# Shaping a minibinder against a cyanobacterial antidote protein

Our target is a plasmid maintenance system antidote protein from Cyanophyceae. The site joins a loop near its N-terminus, which carries aromatic side chains, to a helical surface with acidic and hydrophobic residues.

Here is the target: MIETTRTFTPDWVSPPGDTIADILEERDWTQVQLAERLGYTTKHISQLINGKAPINEETALKLERVLGSTTAFWLNREAQYRAALARIEEENRLKGWTCWLEGATRKSEIGV

And here is our starting binder, 70 residues long: DYLYRLMARRKDFVSDELLNAYYRFSTEFEDVFSQASEGERALILQQYRDSFYVFYLRHRKVFKEILASQ

Co-folded model of the target and the binder:
Amino acid sequence: MIETTRTFTPDWVSPPGDTIADILEERDWTQVQLAERLGYTTKHISQLINGKAPINEETALKLERVLGSTTAFWLNREAQYRAALARIEEENRLKGWTCWLEGATRKSEIGV
Amino acid sequence: DYLYRLMARRKDFVSDELLNAYYRFSTEFEDVFSQASEGERALILQQYRDSFYVFYLRHRKVFKEILASQ
Repeated sequence: MIETTRTFTPDWVSPPGDTIADILEERDWTQVQLAERLGYTTKHISQLINGKAPINEETALKLERVLGSTTAFWLNREAQYRAALARIEEENRLKGWTCWLEGATRKSEIGV
Repeated sequence: DYLYRLMARRKDFVSDELLNAYYRFSTEFEDVFSQASEGERALILQQYRDSFYVFYLRHRKVFKEILASQ
């Protein structure tokens, strides 16, 4: 029976790549050092941090071994982030683009 | 909550927005946990620990300064 299971999932969301970068800063590691320990290229690490490469099961296992937490932690963060993005896209279709464009314009301005 | 009181004591380092975010986070957890059955509590605790770890990492410089000043 699939019914609502009580969960604690606060409404703030950060991409898992931001968490990787935060741990690197805490440990005073470089992306090169992480790449060596994971067995990935520095380019691939940059893509994981920037959200351009997905965190699949293999990557989550490696992250657990090197950065800690659990494989489930990394996979759940990826899933929560993607779910939040999908919800935002659906709201954009329902609300109309004018209000969203106003908000998106302000957020894209941060990147400049 | 002891952490909330520490944060409120150091408003020179902790923004009102951060303090309010932590208060909402903590209150939402307490509401969910108080309504949880015994079978649900282990999962909810795991979700809280994971979510707080992410929140801590995002604001780690603030939290480290607060803890160092106690």

Every structure and outcome here is computed, and none is measured. We compare each design with the best so far, which we call the template.

## 1. Position 60

We begin in the binder's third helix with glycine in place of Arg60, which is predicted to bind more weakly. The arginine lies against the target's Glu25 and Glu26, forming a salt bridge with Glu25. Glycine yields no reliable pose, perhaps because it removes that charge and loosens the helix.

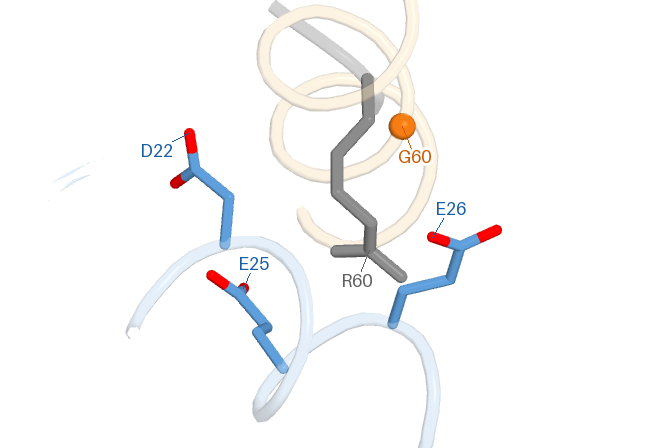
Glycine (orange) in place of Arg60 (gray), with target Asp22, Glu25 and Glu26 (blue). Each close-up shows one of several predicted models, with close polar atoms joined by dashes; only those that persist from model to model count as bonds in the text.

## 2. Positions 36, 51 and 61

Next come tryptophan in place of Ala36, in a loop, and leucine in place of Ser51 and asparagine in place of Lys61, both in helix 3. Predicted binding weakens. The mutations remove the groups that hydrogen-bond to target Arg77 (from Ser51) and pair with target Glu25 (from Lys61). The new pose is uncertain, and we cannot blame any one change.

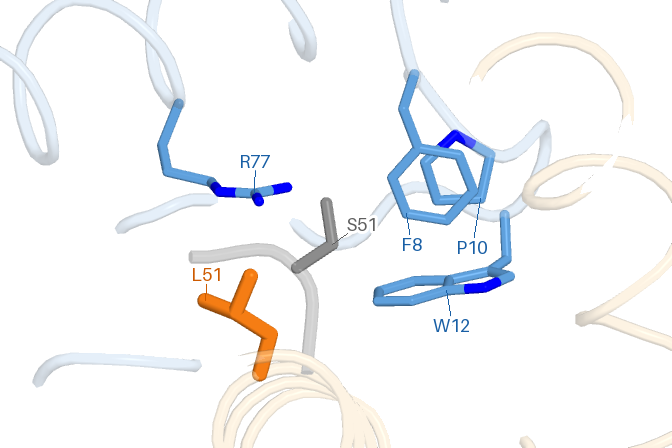
Leucine in place of Ser51, overlaid on the template's pose, with target Phe8, Pro10, Trp12 and Arg77.

## 3. Position 57

With lysine in place of Leu57, in helix 3, the design is predicted to bind more weakly. Leucine rests against target Ile23, a hydrophobic partner that probably suits a charged side chain poorly, though we have no dependable pose to check.

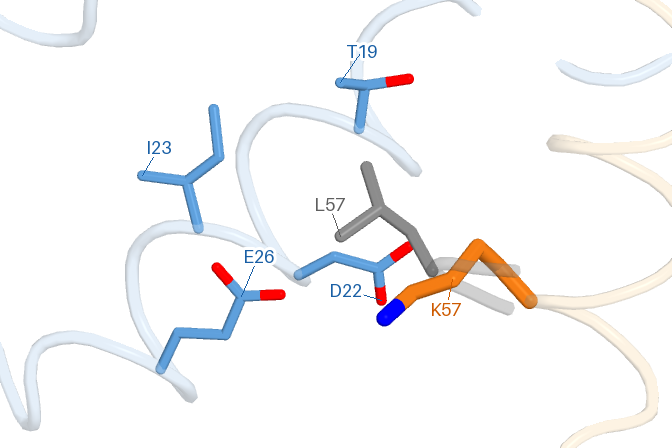
Lysine in place of Leu57, with target Thr19, Asp22, Ile23 and Glu26.

## 4. Position 25

Moving to helix 2, histidine in place of Phe25 is predicted to bind more tightly, and this becomes our template. Phenylalanine touches the target's Phe8, Pro10 and Trp12, while the smaller, more polar ring keeps Phe8 and Pro10. These contacts do not explain the gain.

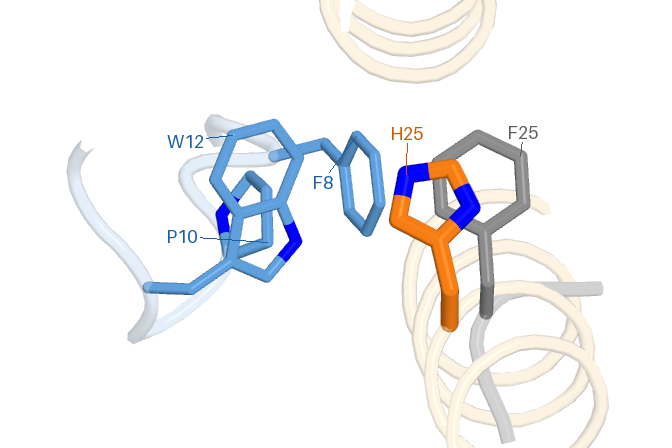
Histidine in place of Phe25, with target Phe8, Pro10 and Trp12.

## 5. Position 21

One turn earlier, methionine in place of Ala21 is predicted to bind much more weakly. Alanine makes no lasting contact with the target. The longer side chain may be hard to accommodate in this template, but its pose is too uncertain to tell.

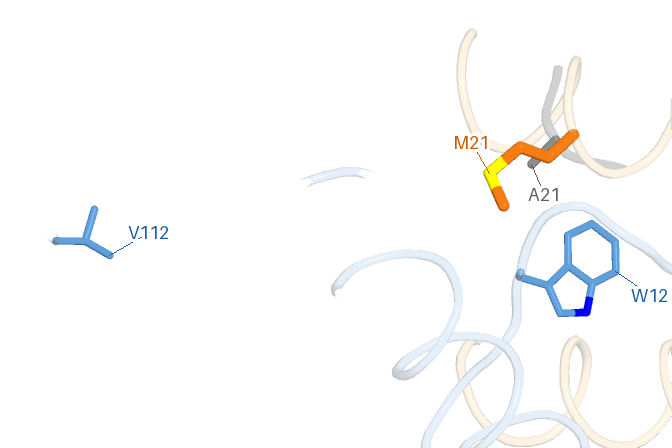
Methionine in place of Ala21, with target Trp12 and Val112.

## 6. Position 44

Serine in place of Ile44, in helix 3, weakens predicted binding. Isoleucine packs against target Arg6 and Thr7, whereas little serine only grazes target Phe8. The binder's Asp31 gains a salt bridge to Arg6, but its Gln35 and Glu40 lose hydrogen bonds there, suggesting that isoleucine helps seat the target's loop.

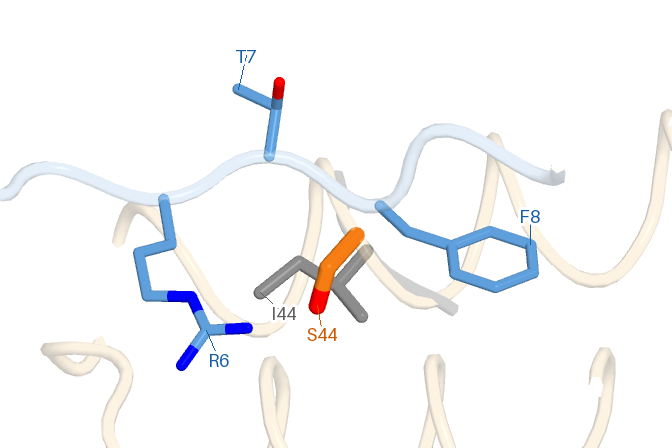
Serine in place of Ile44, with target Arg6, Thr7 and Phe8.

## 7. Position 51

Now we put tyrosine in place of Ser51, and the design is predicted to bind more weakly. Tyrosine keeps serine's contacts with target Pro10 and Trp12 and also reaches Phe8, but the binder's His25 loses touch with that phenylalanine. The large ring may crowd its neighbours.

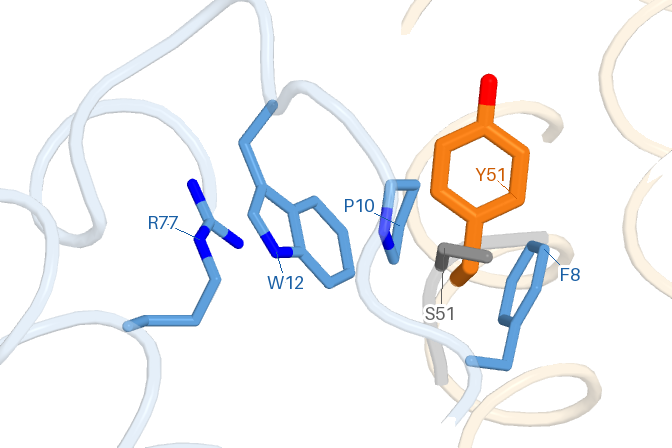
Tyrosine in place of Ser51, with target Phe8, Pro10, Trp12 and Arg77.

## 8. Position 44

Histidine in place of Ile44 is predicted to bind far more weakly. No trustworthy pose shows what becomes of the packing against target Arg6 and Thr7. Taken with serine, this suggests a preference for a branched, nonpolar side chain.

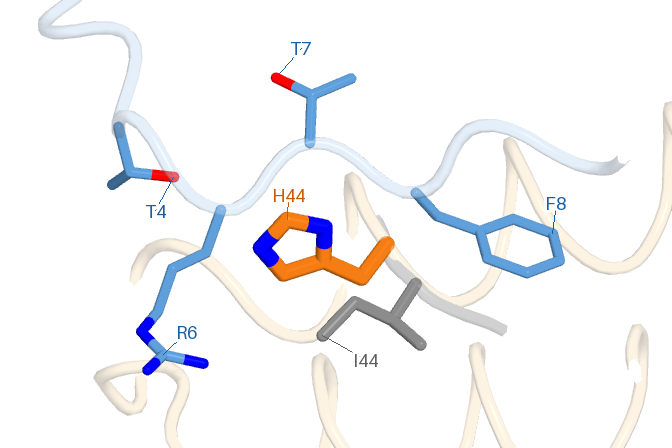
Histidine in place of Ile44, with target Thr4, Arg6, Thr7 and Phe8.

## 9. Position 24

With tryptophan in place of Arg24, in helix 2, predicted binding is weaker. Neither side chain holds a steady target contact in this template, so the effect may be indirect: the binder's Gln35 and Glu40 each lose a contact with target Arg6, and its Arg58 loses packing against target Asp18.

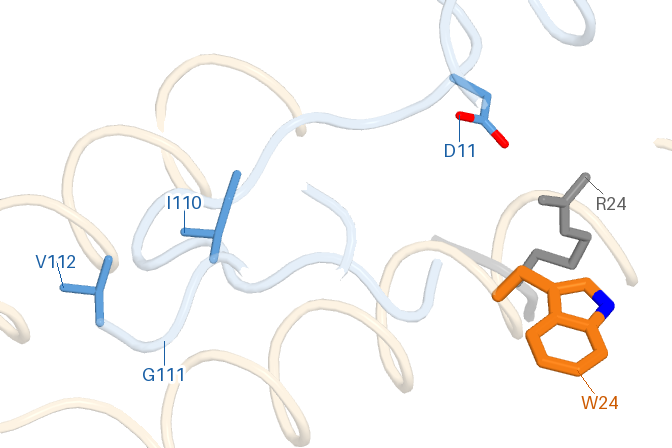
Tryptophan in place of Arg24, with target Asp11, Ile110, Gly111 and Val112.

## 10. Position 48

Asparagine in place of Tyr48, in helix 3, is predicted to bind much more weakly. Tyrosine leans on target Phe8, and a short polar amide probably cannot replace that aromatic surface. The new design finds no convincing placement.

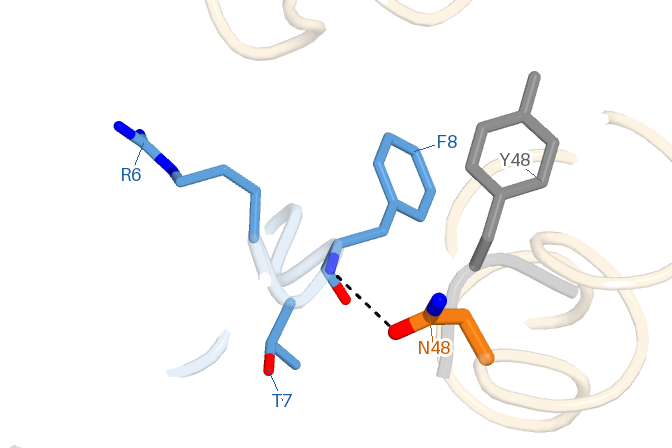
Asparagine in place of Tyr48, with target Arg6, Thr7 and Phe8.

## 11. Position 28

Arginine in place of Glu28 reverses a charge on helix 2 and is predicted to bind more tightly. Glutamate only brushes target Phe8 and Pro10. Arginine lies against target Phe8 and Asp11 and hydrogen-bonds to the backbone of Thr9. Removing a negative charge near that aspartate plausibly helps too. We carry this mutation forward.

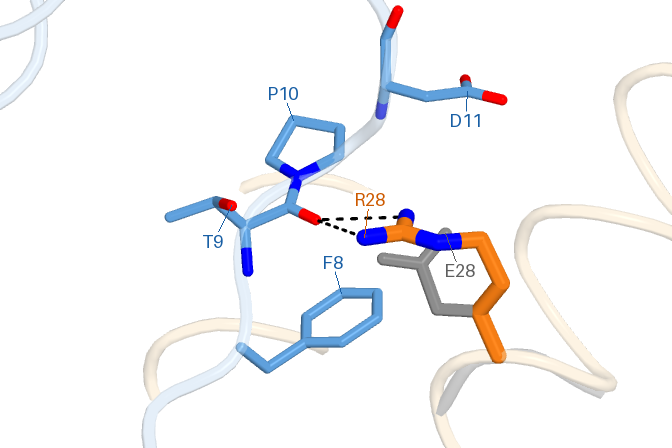
Arginine in place of Glu28, with target Phe8, Thr9, Pro10 and Asp11.

## 12. Position 21

On this new template, methionine in place of Ala21 is predicted to bind much more weakly. Unlike alanine, it reaches target Trp12. The binder's Arg28 also gains a salt bridge to target Asp11, and its Ser51 backbone a hydrogen bond to Trp12. These added contacts leave the loss unexplained.

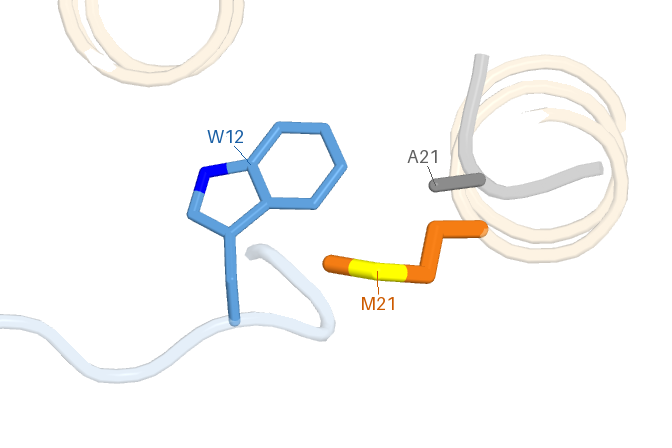
Methionine in place of Ala21, with target Trp12.

## 13. Positions 40, 57 and 64

Here helix 3 takes aspartate in place of Glu40, tyrosine in place of Leu57 and arginine in place of Lys64. Together they are predicted to bind far more weakly. The shorter aspartate loses the salt bridge and hydrogen bond to target Arg6, and Arg64 loses lysine's salt bridge to target Glu26. Tyrosine spreads from target Ile23 onto the acidic Asp22 and Glu26. Any of these could contribute.

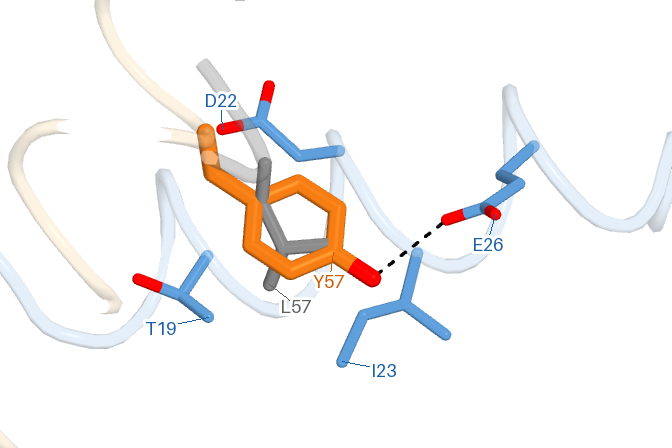
Tyrosine in place of Leu57, with target Thr19, Asp22, Ile23 and Glu26.

## 14. Position 47

Histidine in place of Gln47, also in helix 3, gives weaker predicted binding. Glutamine touches target Thr7 and Phe8 and hydrogen-bonds to the Phe8 backbone. Histidine keeps only the packing against Phe8, perhaps because its ring cannot match the flexible amide's reach.

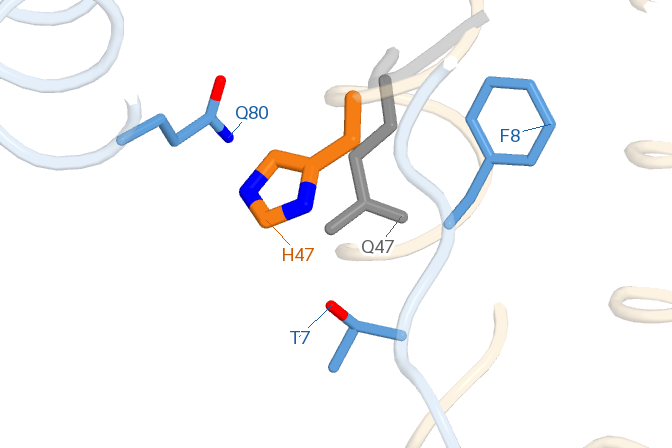
Histidine in place of Gln47, with target Thr7, Phe8 and Gln80.

## 15. Position 55

Further along that helix, methionine in place of Phe55 is predicted to bind more tightly and joins the template. Phenylalanine hardly meets target Trp12, while methionine settles against it, probably helped by its flexibility. The gain comes although the binder's Val54 loses contact with target Arg77.

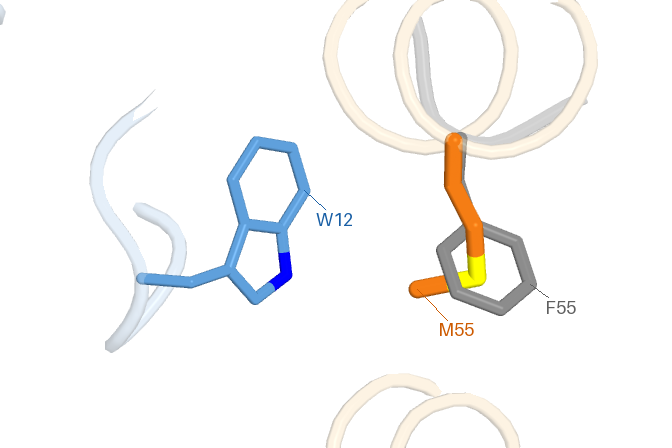
Methionine in place of Phe55, with target Trp12.

## 16. Position 21

With Met55 now in the binder, we return to methionine in place of Ala21. It is predicted to bind more weakly. Methionine again adds a contact with target Trp12, while the binder's Arg60 loses its packing against target Glu26. Whether that trade causes the decline is unclear.

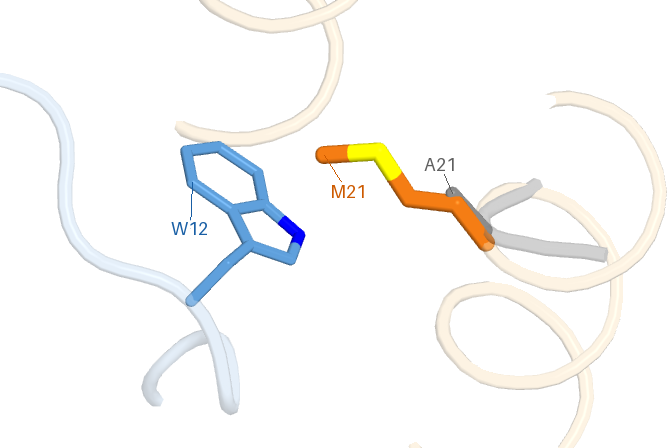
Methionine in place of Ala21, with target Trp12.

## 17. Positions 13, 21 and 28

This design combines isoleucine in place of Phe13, in a loop, with methionine in place of Ala21 and serine in place of Arg28. It is predicted to bind more tightly, and we keep all three. Neither residue at 13 steadily touches the target. Methionine meets target Trp12, while serine gives up arginine's contacts and merely skims target Phe8. Since methionine alone is unfavourable on the same template, its companions appear to matter, but the contacts do not say how.

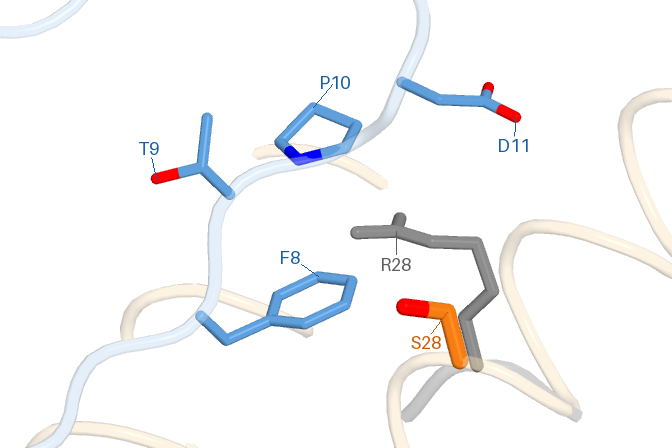
Serine in place of Arg28, with target Phe8, Thr9, Pro10 and Asp11.

## What this target wants

Design 17 is our best overall, predicted to bind much more tightly than the start. It carries Ile13, Met21, His25, Ser28 and Met55.

Here is its sequence: DYLYRLMARRKDIVSDELLNMYYRHSTSFEDVFSQASEGERALILQQYRDSFYVMYLRHRKVFKEILASQ

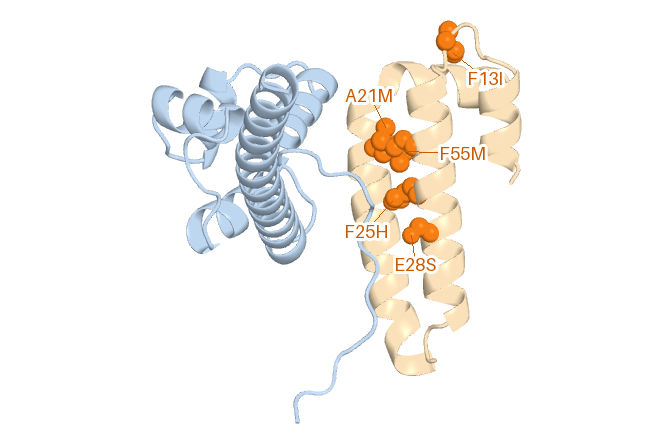
The final complex, with the target pale blue, the binder pale orange and side chains that differ from the start as orange spheres.

The predictions favor a binder that fits closely around the target's Phe8, Pro10 and Trp12. On the binder, that means an aromatic ring at 48, histidine at 25, a small residue at 51 and flexible methionine at 55. Nearby, they favor nonpolar Ile44 against target Arg6 and Thr7, and Gln47 bonded to the loop's backbone. The binder's Glu40 pairs with target Arg6, though it is never varied alone.

Against the target's helices, the favored binder offers leucine at 57 to Ile23 and arginines at 58 and 60 to the acidic patch, while its Tyr53 and Val54 cover target Phe73. Of these, only 57 and 60 are varied.

The predictions argue against glutamate at binder position 28, polar replacements at 44 and 48, lysine at 57, and bulky rings at 24 and 51. Methionine at 21 is favored only in company with Ile13 and Ser28, so an added contact is best judged within the whole design.